Engineer: The target is a phage integrase family protein from Bacillota: MNKIPNEVEPLKNIKDIEKIKQYLKGKDNKRDYTIFTVGINVGLRAGDLLSLKWEDVLEGNTIKDTVYIKEEKTDKNKAFDLNKSAKDALRLYLNTQEGVLMGDYIFKSRKGDDHLQVRSLHKIINTLVRELKIKGNYGTHSLRKTFGYHRYINNVKLETLQKIFNHSTQAMTLKYIGITREVIQDAYNMVNL

The starting minibinder is: MSIKEKSKKSNKEAKKLAKILAKIMKKLGFSKKQVDQAYDQMLDVVDEYYEDNQDQVKTLEDLIALIGIVLEKIEEVLKVFFQ

Predicted complex (target, then binder):
């Protein structure tokens, strides 16, 4: 049973990520598909992800390469890039919309014009992992951790991730993205001289 | 006030505490970069723990435990800067 405090994990297994994406596509849930896909590809805090407006990501009918926002919690300016996966997901979702206004939130709640709340995203993620029987403890912050984990294991420099997360130490970044003692052990075992 | 409402209010107050602690660091002569990093990290601690445990806080005892851990984690963030 979970007990307090409950720390969430990144989605480390690429097969689980694909399972979630295919499940959401199969249910024709393009909003949640796009939230998930963008969320694991941009490293934003959930509040900033959900607060994105079409004007943040669109220049005319073209999806931007680099997005500039003001972070909700810190009131600091932030820039991040959209990779192919994030752009494709945004295009998919945009194509389902009729007459978007540039000031509209991309990820609206089911009722009204306000953006989806972080609490609602937490429920969406919990439902997905439960229904797909994905083991581990996941929540809203798993998206940002997943971004970091997969970049780290694909040789993105730790200091780059440290900068992206604005962490004071590399040790904090390693812990945040779910790098465990097992990875250290693997380093010892990888090479026998 | 329901446990859910108390938790939401507690979350808000913990963010205010983080801001006060950042202001204290500034007055103690820490650099702007150090204060900025400490503040960001404290806010992330507060949000992560309150949001990730929102469905598991059902009693006052659960809320007190959550507050205690959040305070402990805030202290851990600050200790990095006071060495």
């Amino acid at each position: 049973m979970n007990k307090i405090p409950n720390e969430v994990e990144p989605l480390k297994n690429i097969k689980d990520i694909e399972k979630i994406k295919q499940y959401l596509k199969g249910k024709d849930n393009k909003r949640d598909y796009t939230i998930f896909t963008v969320g694991i590809n941009v490293g934003l805090r959930a509040g900033d992800l959900l607060s994105l407006k079409w004007e943040d990501v669109l220049e005319g009918n073209t999806i931007k390469d680099t997005v500039y926002i003001k972070e909700e919690k810190t009131d600091k300016n932030k820039a991040f890039d959209l990779n192919k996966s994030a752009k494709d997901a945004l295009r998919l979702y945009l194509n389902t919309q009729e007459g978007v206004l540039m000031g509209d939130y991309i990820f609206k709640s089911r009722k009204g014009d306000d953006h989806l709340q972080v609490r609602s995203l937490h429920k969406i993620i919990n439902t997905l992992v439960r229904e797909l029987k994905i083991k581990g403890n996941y929540g809203t912050h798993s998206l940002r951790k997943t971004f970091g984990y997969h970049r780290y294991i694909n040789n993105v420099k730790l200091e780059t991730l440290q900068k992206i997360f604005n962490h004071s130490t590399q040790a904090m970044t390693l812990k945040y993205i779910g790098i465990t003692r097992e990875v250290i052990q693997d380093a010892y075992n990888m090479v026998n001289l | 006030m329901s446990i859910k409402e108390k938790s939401k209010k507690s979350n808000k107050e913990a963010k205010k505490l983080a801001k006060i602690l950042a202001k204290i660091m500034k007055k103690l002569g820490f650099s702007k970069k150090q204060v900025d990093q400490a503040y960001d990290q404290m806010l992330d601690v507060v949000d992560e723990y309150y949001e990730d445990n929102q469905d598991q806080v059902k009693t006052l005892e659960d809320l007190i435990a959550l507050i205690g851990i959040v305070l402990e984690k805030i202290e851990e963030v600050l200790k990095v800067f006071f060495q």

All structures and binding effects here are computed estimates, untested by experiment.

Suppose the binder acquires D to W at position 40 and D to L at position 47. Which way would binding move?

Analyst: Far downward, the prediction says. On helix 2, D40 forms a salt bridge with target K76 and a hydrogen bond with target N166, while D47 pairs with target K73. Hydrophobic replacements cannot balance those lysines, which may explain why no reliable pose emerges.

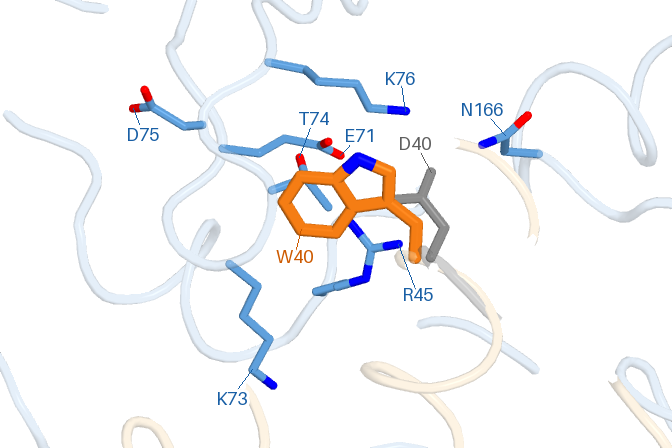
D to W at binder position 40, overlaid on the earlier pose near target K76 and N166, with the old side chain gray, the new orange and target residues blue. Only one of the repeated predictions is pictured each time, with dashes for its possible hydrogen bonds; the text goes by what most predictions agree on, which may be fewer bonds.

Engineer: Do K to N at position 4 and E to S at position 48 undermine the working design?

Analyst: Yes, predicted binding falls, and the pose becomes uncertain. Removing K4 should ease repulsion from target R119, but E48 packs against target H141 and pairs with K145. Short, neutral serine probably cannot replace it.

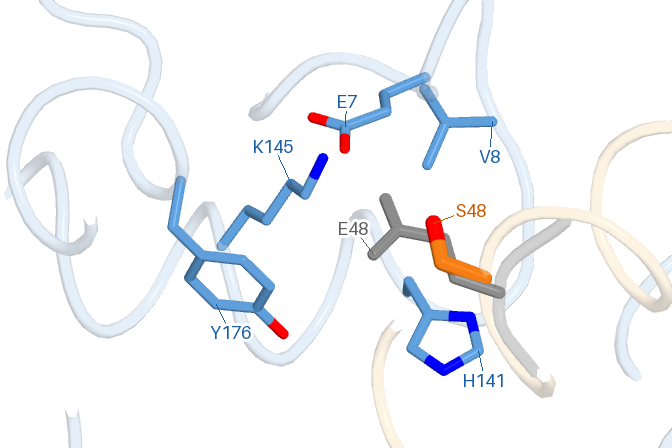
E to S at binder position 48, near target H141 and K145.

Engineer: Which direction does binding move with Q to L at position 41 and D to N at position 62?

Analyst: Sharply downward in the model, with no dependable placement. Q41 hydrogen-bonds to target S168, which leucine's side chain cannot do. D62, on helix 3, rests against target I4, and either edit could be responsible.

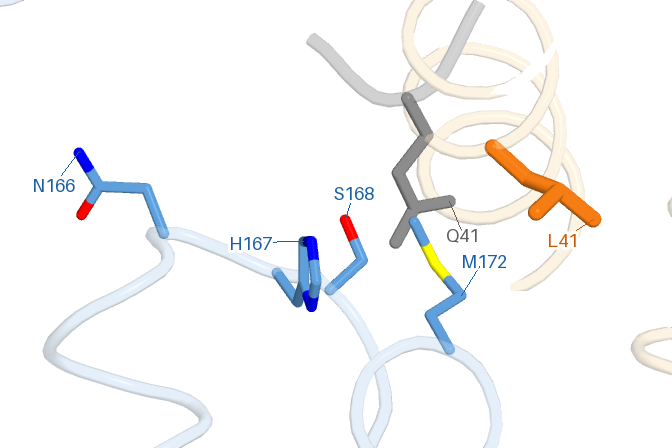
Q to L at binder position 41, near target H167, S168 and M172.

Engineer: What if it acquires K to H at position 15 and I to Y at position 69?

Analyst: Binding is predicted to rise, and both edits carry forward. On helix 1, K15 sits near the like-charged target K73, whereas the largely neutral histidine touches it and hydrogen-bonds to it. Y69 keeps isoleucine's contact with target P5, and aromatic rings often suit proline. Their separate contributions are unknown.

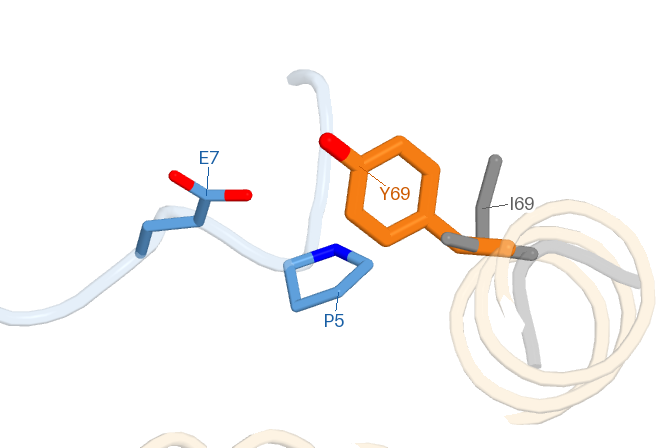
I to Y at binder position 69, near target P5 and E7.

Engineer: Do K to M at position 4 and D to I at position 62 undermine that design?

Analyst: Yes, severely, by prediction. Methionine removes the like charge near target R119, and isoleucine might seem a natural neighbor for target I4. Yet the binder finds no convincing pose, and the old contacts don't explain why.

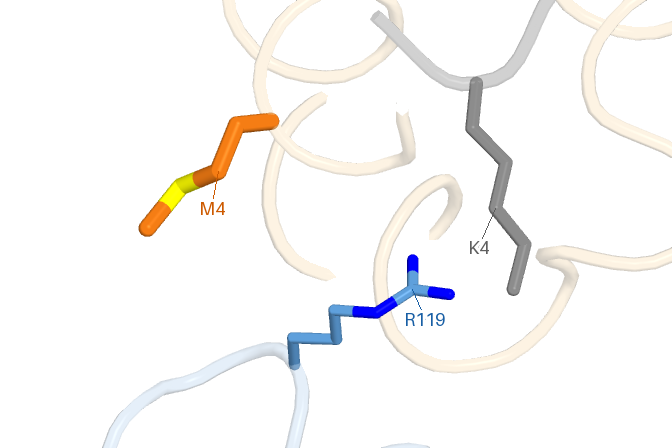
K to M at binder position 4, overlaid on the earlier pose near target R119.

Engineer: Where does binding go with Q to F at position 41 and D to N at position 47?

Analyst: Steeply down in the prediction, leaving the placement unresolved. Phenylalanine lacks glutamine's polar tip for target S168, and asparagine lacks the charge for target K73. Both losses plausibly matter.

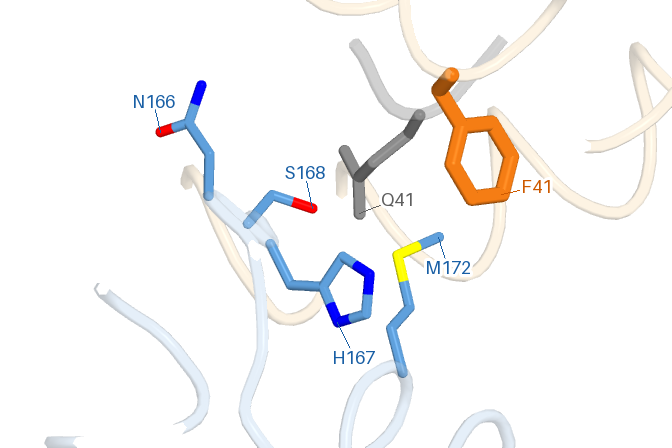
Q to F at binder position 41, overlaid on the earlier pose near target H167 and S168.

Engineer: Suppose we take H to R at position 15 and Y to W at position 49?

Analyst: Expected binding drops. Arginine restores positive charge beside target K73 and loses histidine's hydrogen bond. Tryptophan still covers target P5 and E7 and adds N6, but gives up tyrosine's hydrogen bond to E7. Extra contact apparently doesn't compensate.

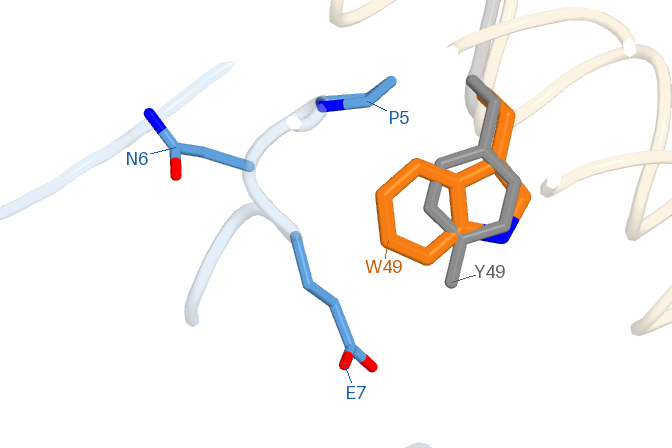
Y to W at binder position 49, near target P5, N6 and E7.

Engineer: Do D to P at position 52 and E to G at position 76 undermine the working design?

Analyst: Yes, modeled binding weakens. D52 hydrogen-bonds with target H122, T140 and H141, whereas proline only touches V8. Glycine loses a marginal contact with target M172 and K175. Both replacements may also destabilize their helices.

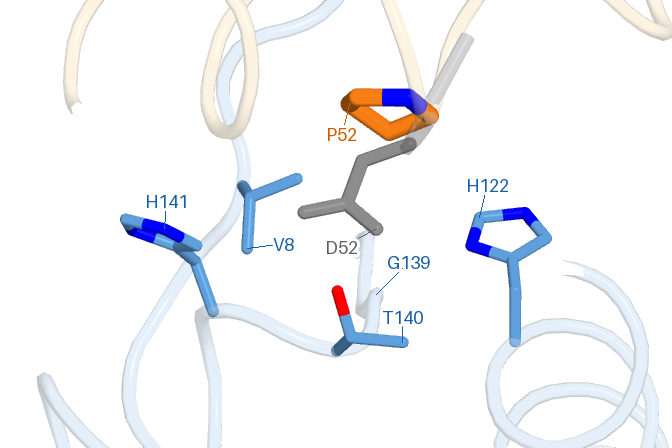
D to P at binder position 52, near target V8, H122, T140 and H141.

Engineer: Which way with Q to Y at position 37 and E to L at position 51?

Analyst: Far downward, as computed, without a trustworthy pose. Q37 lies against target N166, and E51 against target V118. Tyrosine may crowd the N166 loop, and leucine removes an acid near target H141, but neither explanation is established.

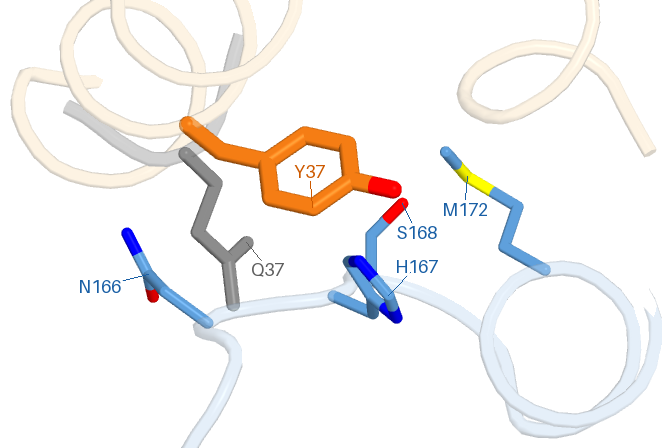
Q to Y at binder position 37, near target N166, H167 and S168.

Engineer: And if it acquires E to D at position 51 and Q to F at position 54?

Analyst: Predicted binding goes up, and both edits stay. The shorter acid keeps its contact with target V118 while adding packing and a hydrogen bond with H141. F54 lies against target R119, as glutamine did, perhaps offering the arginine a favorable aromatic face. Either or both could account for the gain.

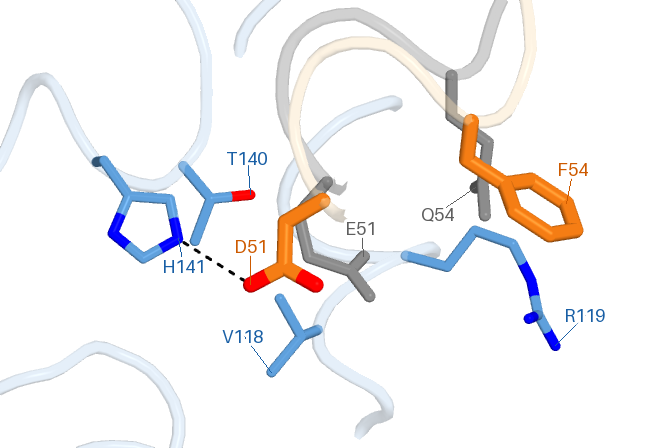
E to D at binder position 51 and Q to F at position 54, near target V118, R119 and H141.

Engineer: Do D to T at position 52 and A to I at position 65 undermine this version?

Analyst: Yes, heavily, in the model. Threonine retains aspartate's contact with target V8 but loses H122, and binder D51 lets go of target H141. I65 only grazes target K3 and P5, where alanine had no steady contact. Disruption around H141 may contribute.

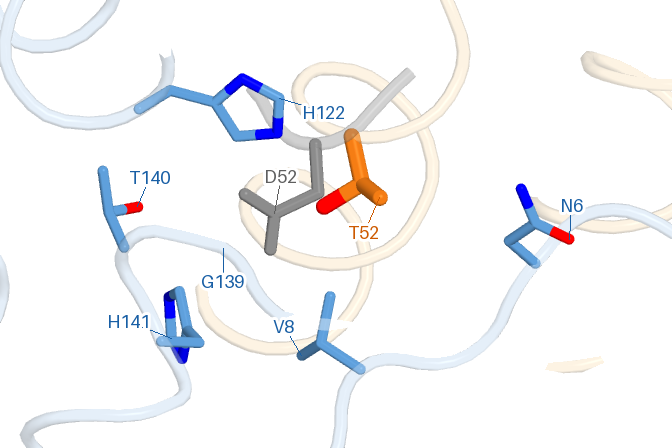
D to T at binder position 52, near target V8, H122 and H141.

Engineer: Which direction with D to T at position 52 and Q to E at position 56?

Analyst: Downward, by prediction. This time threonine keeps target H122 and loses V8, while position 56 only brushes target N6 before and after. Binder D51 again loses target H141, suggesting that position 52 influences its neighbor.

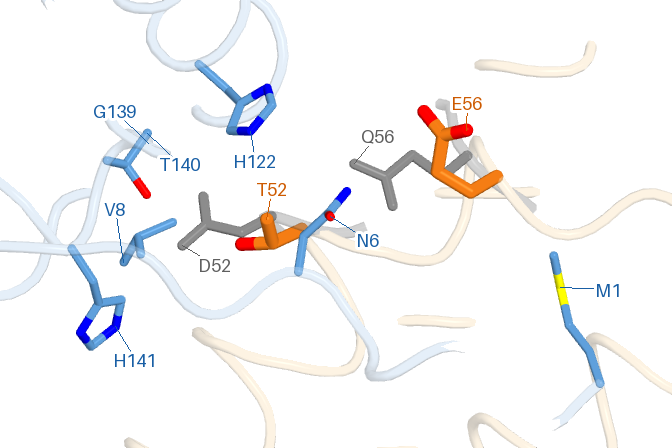
D to T at binder position 52 and Q to E at position 56, near target N6, V8 and H122.

Engineer: Suppose it acquires K to L at position 6 and A to I at position 65?

Analyst: Binding is expected to rise, and both edits are kept. Neither residue at position 6 steadily touches the target, but I65 now packs against target I4, a hydrophobic match that alanine didn't make. Binder E48 also gains a hydrogen bond to target Y176. I65 appeared in a much poorer variant too, so its value seems to depend on context.

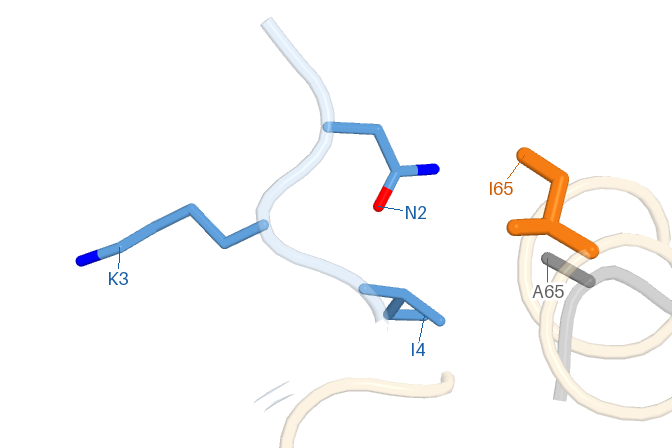
A to I at binder position 65, near target K3 and I4.

Engineer: Do D to T at position 52 and K to T at position 58 undermine the working design?

Analyst: Yes, the predicted loss is large. T52 touches target N6, E7 and V8 but lacks D52's backbone hydrogen bond to N6. The binder also loses hydrogen bonds to target H141 and Y176. Loop position 58 has no steady contact either way, so any effect there is probably indirect.

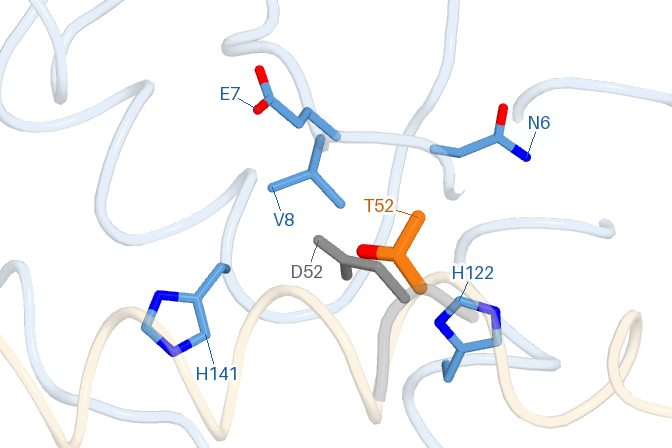
D to T at binder position 52, near target N6, E7 and V8.

Engineer: Which way does binding move with D to T at position 52 and G to K at position 68?

Analyst: Nowhere much; the prediction stays about flat, so neither edit is kept. T52 touches target N6, V8 and H122, again without the backbone bond, and position 68 stays clear of the target. Binder D51 keeps its bond to target H141 here, which may explain why threonine is tolerated.

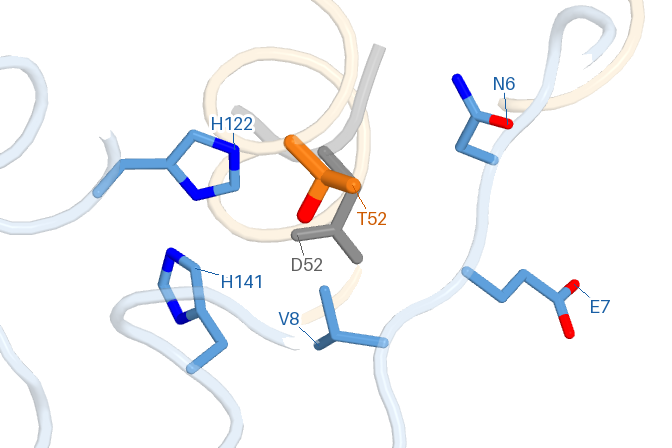
D to T at binder position 52, near target N6, V8 and H122.

Engineer: What if it acquires Q to T at position 37 and L to W at position 66?

Analyst: Modeled binding falls sharply. Threonine trades glutamine's hydrogen bond to the target H167 backbone for one to N166. Tryptophan contacts target P5 instead of I4, and the binder's bonds to target Y176 and, from D52, to N6 disappear. The bulky ring may shift the fit.

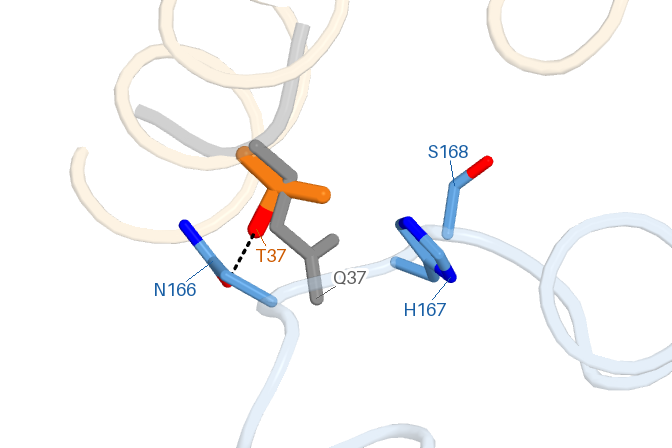
Q to T at binder position 37, near target N166, H167 and S168.

Engineer: Which design comes out best overall?

Analyst: The one carrying L6, H15, D51, F54, I65 and Y69, with a confident pose and predicted binding far above the start: MSIKELSKKSNKEAHKLAKILAKIMKKLGFSKKQVDQAYDQMLDVVDEYYDDNFDQVKTLEDLIILIGYVLEKIEEVLKVFFQ

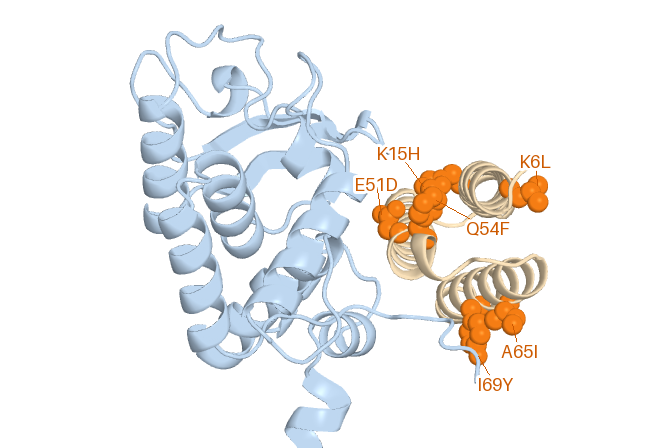
The final complex, with the target pale blue, the binder pale orange and side chains changed from the start as orange spheres.

Engineer: What does this target want from a binder?

Analyst: The predictions favor an acidic helix 2. Binder D36, D40, D44, D47 and E48 meet target K76, R45, R144, K73 and K145. Polar Q37 and Q41 hydrogen-bond to the target's N166 to S168 loop, and a short acid at 51 engages target H141.

They also favor binder I65 and L66 against target I4, tyrosines 49 and 69 against target P5, F54 against target R119, and histidine at 15 beside target K73.

Because the edits came in pairs, the cautions are tentative. The models discourage stripping the acids at 40, 47 and 48, hydrophobic residues at 37 and 41, positive charge at 15, and tryptophan at 49 or 66. Aspartate remains the safer choice at 52 and 62.